# Shaping a minibinder against RsfS

A tryptophan next to the C terminus marks this site on RsfS, the bacterial ribosomal silencing factor. The site also spans strands that mix hydrophobic and acidic side chains.

Target sequence: MQGKALQDFVIDKIDDLKGQDIVTLDVKGKSSITDCMIICTGTSTRHVVSIANHVVQESRAAGLIPFGVEGENVADWVVVDLGDVIVHVMQEESRQLYELEKLWG

Starting minibinder, 79 residues: MKLVRIKIARGDEVQYITMFVMPDNKVLKGAFNNKLGLPDSLKDLNGISYEEAIEEIIKEVKEVGDDLTIEVKEADLNQ

Structure prediction before any mutation:
């Protein structure tokens, strides 16, 4: 599972757990490393971890082992690197502080 | 900002480190699953320069073994 199918899969898994304010940034023209970054907001550290873990577990069940996961301990910003898609699950405060959409848009 | 992905391999075993390099050349948030026995200190490269982060990664990989290979890819995401 890759490309657009992976993007749709990830969005569906974020929606499963009520992830907020989902933004997709297409970077295929800018990057040979990944196609897309997906950013969403969790309402608490537990919600952020739950969303990230759901994405990880469902990706593994579908046969896609993440390249890396980072940030689970503090859980203000968790990164799940799935290769073609990099997922950012963030608390609102961290999302506003770093403004990744502006840096990557 | 740059997206940097580092592929570290020993035979068929492959590990990735993913870093975001901010416009001020500092590393922010790296994604990392440890498959090859690399030290957990590589999870915490935030705030050092990109060059320092690469040097630390190379150093730690060499300490694990001479049979590991390293490949670095960069993408500049600011356009």
């Amino acid at each position: 599972m890759q490309g657009k199918a992976l993007q749709d899969f990830v969005i569906d898994k974020i929606d499963d757990l009520k992830g907020q304010d989902i933004v997709t940034l297409d970077v295929k023209g800018k990057s040979s490393i990944t196609d897309c970054m997906i950013i969403c907001t969790g309402t608490s550290t537990r919600h952020v971890v739950s969303i990230a873990n759901h994405v990880v577990q469902e990706s593994r069940a579908a046969g896609l082992i993440p390249f890396g996961v980072e940030g689970e301990n503090v859980a203000d910003w968790v990164v799940v690197d799935l290769g073609d898609v990099i997922v950012h699950v963030m608390q609102e405060e961290s999302r506003q502080l770093y403004e990744l959409e502006k840096l990557w848009g | 900002m740059k997206l940097v992905r580092i592929k570290i391999a020993r035979g068929d075993e492959v590990q990735y480190i993913t870093m975001f390099v901010m416009p001020d050349n500092k590393v922010l948030k790296g994604a990392f699953n440890n498959k090859l026995g690399l030290p957990d200190s590589l999870k915490d490269l935030n705030g050092i320069s990109y060059e320092e982060a690469i040097e630390e990664i190379i150093k730690e990989v060499k300490e694990v073994g001479d049979d590991l290979t390293i490949e670095v890819k960069e993408a500049d995401l600011n356009q």

At the start, binder M1, F20 and L77 surrounded that tryptophan, target W104, while the binder's third strand lay against target G68, E70 and W77. All structures and binding effects described here were computed, not measured. Each step mutated the parent sequence, meaning the best design up to that point, and was compared with it. Mutations always refer to the binder.

## Step 1: L28Y, K29L, N33K

In the third strand, binder L28 lay against target W77 and Y98, while K29 touched target E70, W77 and V79. Binder loop residue N33 rested on target G68.

Predicted affinity was about unchanged, and the parent sequence stayed. Binder Y28 took over K29's hydrogen bond to the target W77 backbone, while L29 and K33 only grazed the target. Gains and losses may have cancelled.

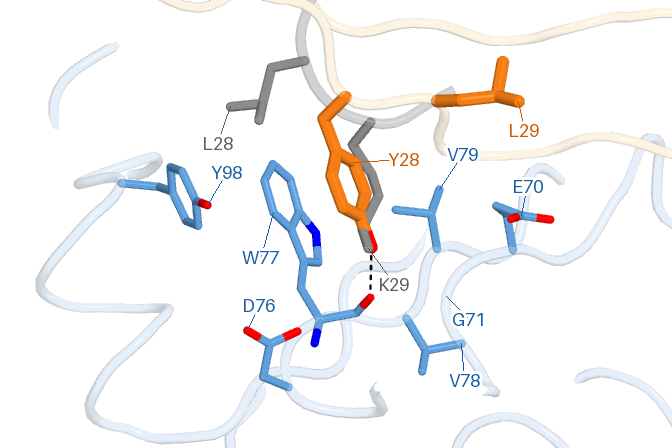
L28Y and K29L beside target E70, W77 and Y98, with old side chains gray, new ones orange and target residues blue. Each close-up shows one of several predicted models, with close polar atoms joined by dashes; some don't hold up in repeat predictions, and the text doesn't count them.

## Step 2: M1F, R5Y, Y16F, N78I

Binder R5, in the first strand, formed a salt bridge with target D81, hydrogen-bonded to the target I33 backbone and touched target F67. Binder M1 met target W104, Y16 met target F67, and N78 brushed target L103.

The variant was predicted to bind far worse. It could not be placed reliably; losing the arginine's charge pairing was one plausible cause.

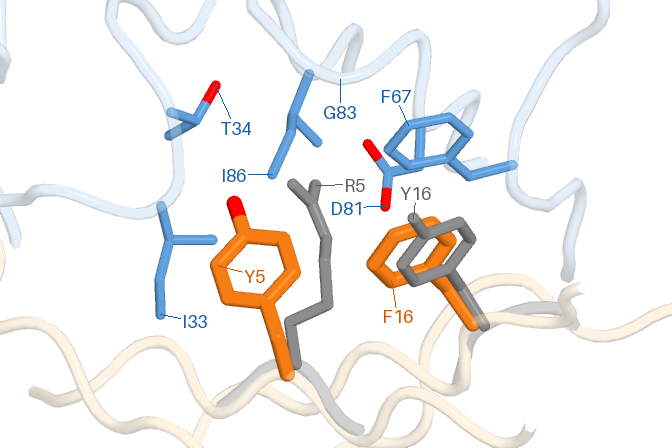
R5Y and Y16F overlaid on the parent's pose, near target I33, F67 and D81.

## Step 3: R5A, G30A, Q79R

Binder R5 linked target I33 and D81, whereas G30 in the third strand and terminal Q79 only skimmed target E70 and K30, respectively.

Predicted affinity was much lower, and no dependable binding mode emerged. Alanine cannot supply arginine's polar contacts, making R5A the leading suspect.

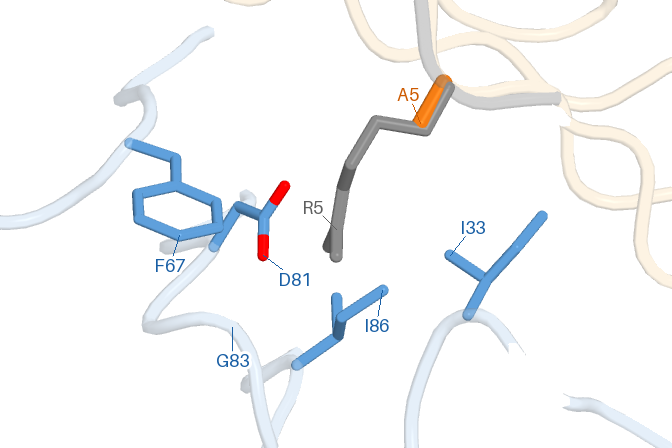
R5A overlaid on the parent's pose, near target I33, F67 and D81.

## Step 4: T18N, F20V

In the second strand, binder T18 hydrogen-bonded to target D81, and F20 sat among target M37, H88 and W104.

The modelled interface deteriorated sharply, leaving the binder's placement uncertain. Valine may have underfilled the ring's space, and asparagine generally suits strands less well than threonine.

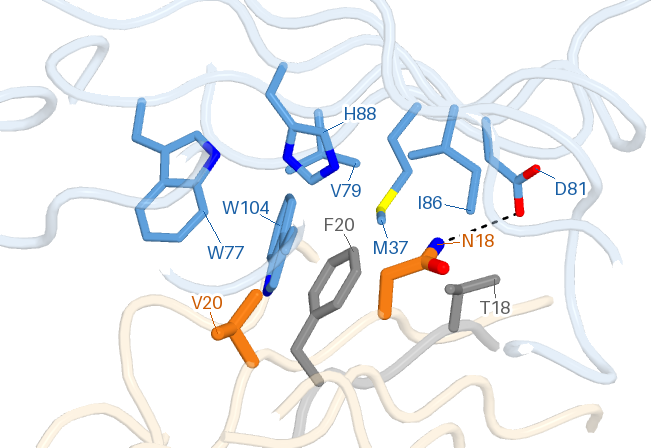
T18N and F20V with target M37, D81, H88 and W104.

## Step 5: L3Y, K43Y, E74T

Binder L3, in the first strand, nestled against target I33, T34 and I86. The binder's helical K43 grazed target E70, and its fourth-strand E74 grazed target I33.

The predicted effect was negative. New contacts could not be assigned, though tyrosine may have been too bulky for the leucine's niche.

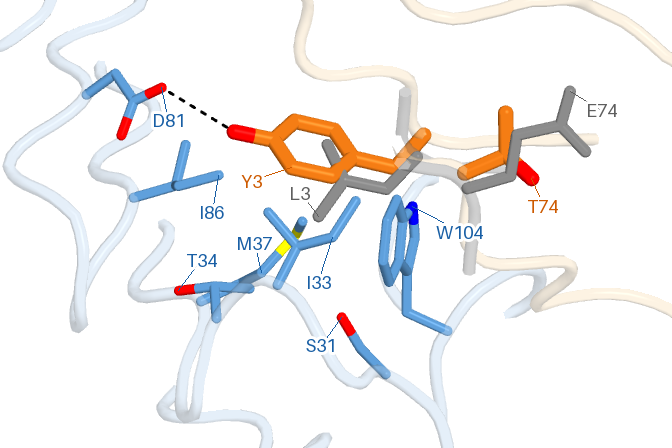
L3Y and E74T with target I33, T34 and I86.

## Step 6: M1Y, R5K, E74K

Binder M1 rested on target W104, R5 paired with target D81, and E74 had marginal contact with target I33.

Predicted affinity was far lower, with no well-defined complex. Lysine kept the charge at position 5 but lacked arginine's broad hydrogen-bonding group. That may have mattered, although the other mutations could also have been responsible.

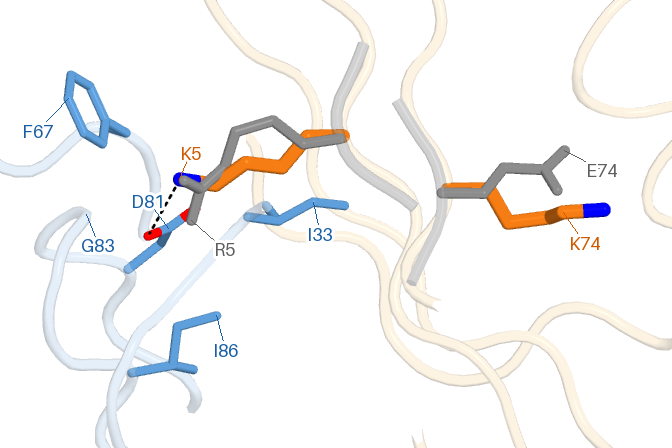
R5K and E74K with target I33, F67 and D81.

## Step 7: F20V, F32V, Q79R

Binder F20 contacted target M37, H88 and W104. In the binder's loops, F32 skimmed target G68 to E70, and Q79 skimmed target K30.

This variant was predicted to bind worse. Binder V20 retained only target W104, suggesting that it was too short to span the patch. The third strand also lost some packing, while binder L77 gained target K30 and S31.

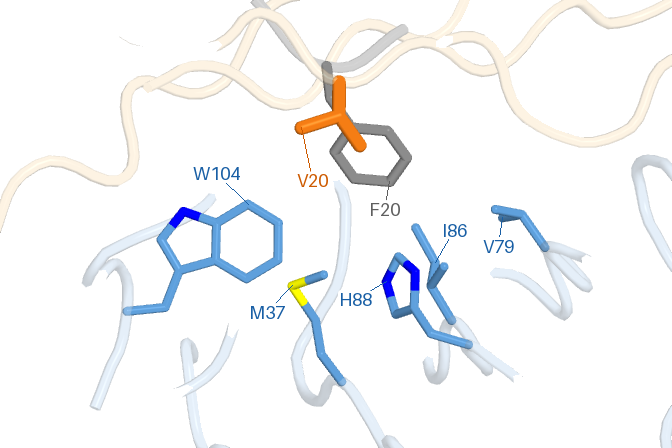
F20V with target M37, H88 and W104.

## Step 8: M1I, F32Y, K43S, L77Q

Binder M1 and L77 met target W104 from opposite ends of the chain, with L77 also touching target V27. Binder F32 and K43 both lightly touched target E70.

The modelled interface deteriorated, and its geometry was unresolved. A polar glutamine may have suited the hydrophobic surface poorly, but it was not tested alone.

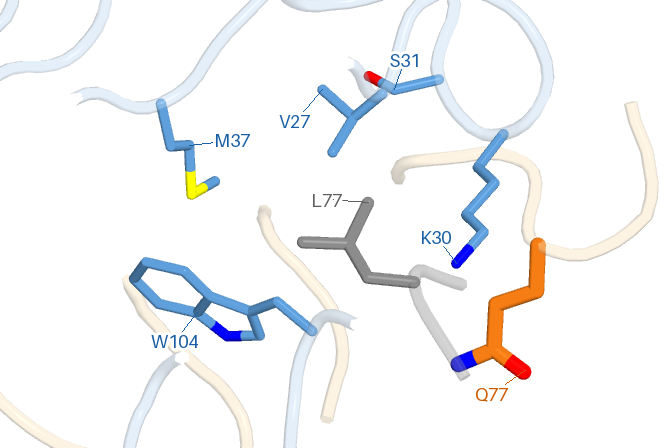
L77Q overlaid on the parent's pose, near target V27 and W104.

## Step 9: G30V, N33I, K43R

Binder N33, just beyond the third strand, lay against target G68. Binder G30 and K43 scarcely reached target E70.

Predicted affinity was much higher, and all three mutations entered the parent sequence. Binder I33 covered target P66 through V69 and made a backbone-to-backbone hydrogen bond with target F67. Binder R43 formed a salt bridge with target E70 and a hydrogen bond to the target V69 backbone, while binder V30 remained peripheral. Isoleucine favors an extended backbone, so it and the arginine probably secured this target strand together.

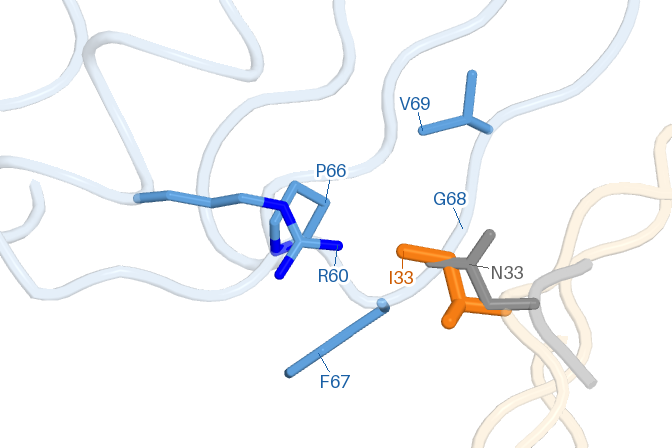
N33I with target P66, F67, G68 and V69.

## Step 10: R5Y, M22A

Binder R5 still engaged target I33, F67 and D81, and second-strand binder M22 leaned on target L103.

The predicted effect was strongly negative, with no trustworthy placement. The new parent's added contacts apparently could not offset removing both the arginine's charge and the methionine's bulk.

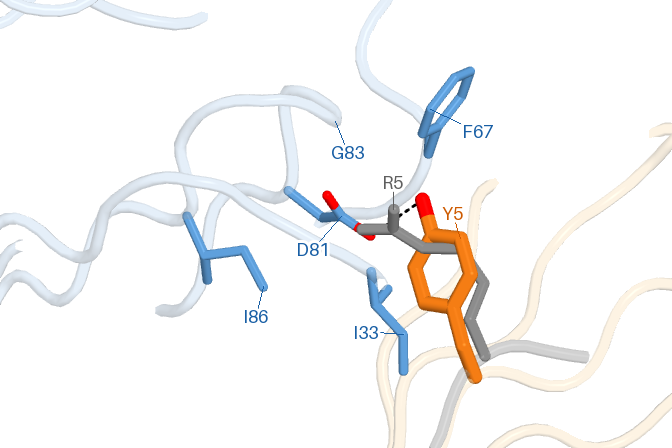
R5Y with target I33, F67 and D81.

## Step 11: K29R, A31V, S49P, K73E

Binder K29 touched target E70, W77 and V79, while A31 only brushed target G68 to E70 and V79. The binder's fourth-strand K73 lay on target I33, and its loop residue S49 had no lasting contact.

The modelled interface improved, and all four mutations were kept. Binder V31 now packed against the residues alanine had brushed, R29 hydrogen-bonded to the backbone of target E70 as well as W77, and binder E73 hydrogen-bonded to target S32. Binder P49 stayed clear of the target. Closer packing and added hydrogen bonds plausibly shared the credit.

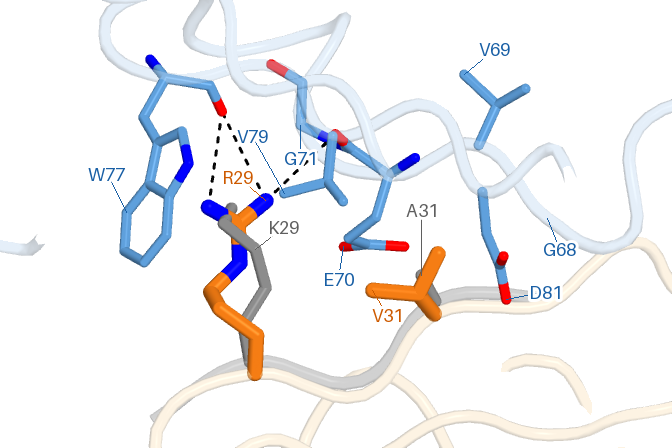
K29R and A31V with target G68, E70, W77 and V79.

## Step 12: M22W, A75I, Q79E

Binder M22 contacted target L103, binder A75 in the fourth strand met target S31 and I33, and Q79 grazed target K30.

Predicted affinity was lower. Binder W22 added target Y98, but I75 found no new partners, and binder P23 and L77 lost their packing with target L103 and K30, respectively. The larger side chains may have displaced their neighbors.

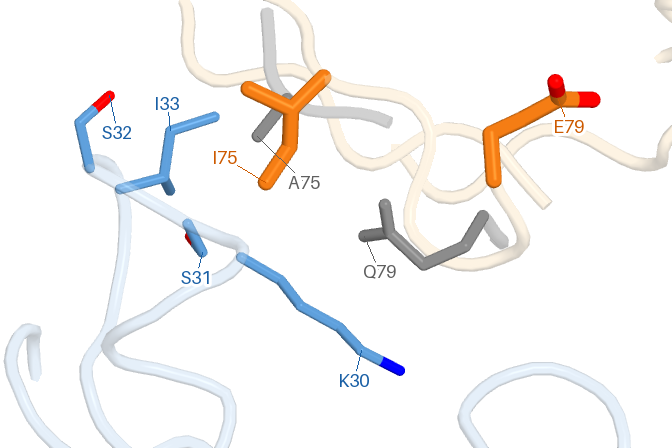
A75I and Q79E with target K30, S31 and I33.

## Step 13: D40E, Q79N

Binder D40, in the first helix, had no persistent target contact, and Q79 just reached target K30.

The variant was predicted to bind better and became the parent sequence. Neither new residue touched the target steadily, so the contacts did not explain the gain.

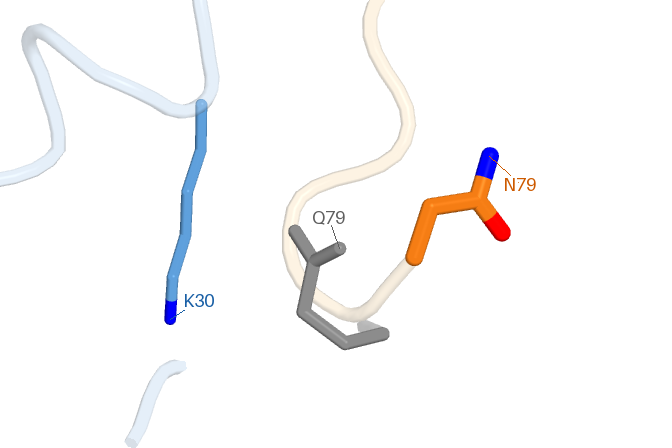
Q79N with target K30.

## Step 14: M1F, R5K, R29A, F32R

Binder M1 covered target L103 and W104, R5 paired with target D81, and R29 bonded to the backbone of target E70 and W77. Binder F32 skimmed target F67 to V69.

The modelled interface deteriorated severely, and no clear arrangement remained. Replacing both arginines probably cost hydrogen bonds in separate parts of the site.

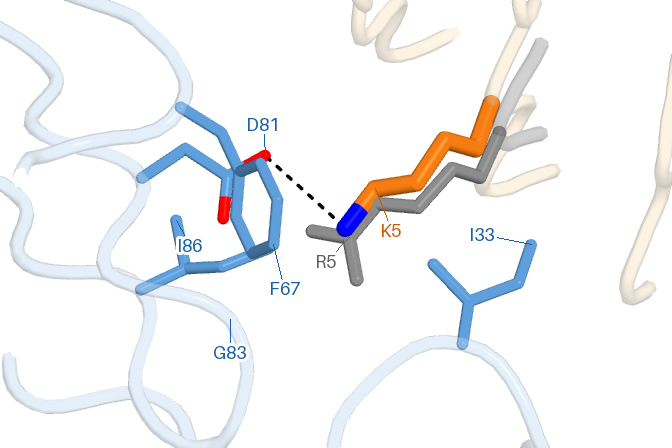
R5K with target I33, F67 and D81.

## Step 15: P23V, I33Y, R43M, E73D

Binder loop residue P23 touched target L103, and binder I33 lay along target P66 to V69. Binder R43 paired with target E70, and E73 bonded to target S32.

Predicted binding was far worse, without a reliable model of the complex. Methionine could not keep the salt bridge, and tyrosine may have crowded the target strand, but the effects were not separated.

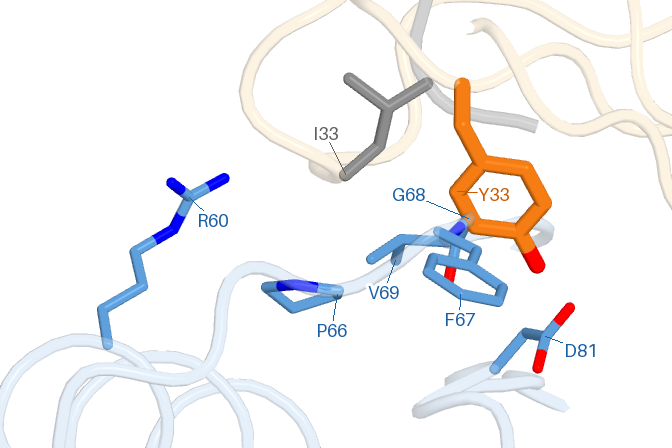
I33Y overlaid on the parent's pose, near target P66, F67 and V69.

## Step 16: F32L, I33K

Binder F32 lightly touched target F67 to V69, while binder I33 supplied both packing and a backbone hydrogen bond there.

The predicted effect was negative. Binder L32 remained marginal. Binder K33 kept the backbone bond but lost the packing and approached positively charged target R60. Since lysine had replaced asparagine with no net cost in step 1, losing isoleucine's packing may have mattered more than repulsion.

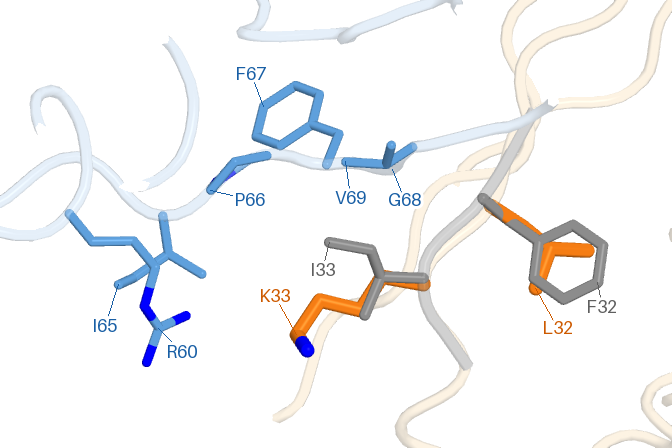
I33K and F32L with target R60, P66 and F67.

## The final design and what the site favors

The best design came from step 13 and was predicted to bind far better than the start. It carried K29R, G30V, A31V, N33I, D40E, K43R, S49P, K73E and Q79N.

Final sequence: MKLVRIKIARGDEVQYITMFVMPDNKVLRVVFINKLGLPESLRDLNGIPYEEAIEEIIKEVKEVGDDLTIEVEEADLNN

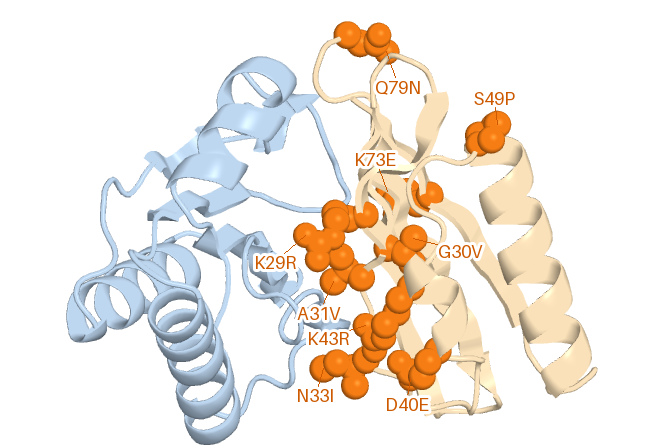
The final complex, with the target pale blue, the binder pale orange and side chains that differ from the start as orange spheres.

The predictions favored hydrophobic packing across the site: binder L3 against target I33, M37 and I86, an aromatic F20 against target H88 and W104, and binder M1, M22, P23 and L77 around target L103 and W104. Binder Y16 and L28 covered target F67 and W77, respectively. Along target P66 to E70, the preferred residues were the branched, nonpolar binder V31 and I33.

They also favored arginines able to reach target carboxylates or backbone: binder R5, alongside T18, at target D81, binder R43 at target E70, and binder R29 at the backbone of target E70 and W77. Binder E73 offered a hydrogen bond to target S32.

Every variant that replaced binder R5, even with lysine, was predicted to bind far worse. The predictions also argued against shrinking binder F20, adding bulk at positions 3, 22 and 75, making position 77 polar, or exchanging binder I33 for lysine or tyrosine. Because mutations always came in groups, each of these preferences remained an inference.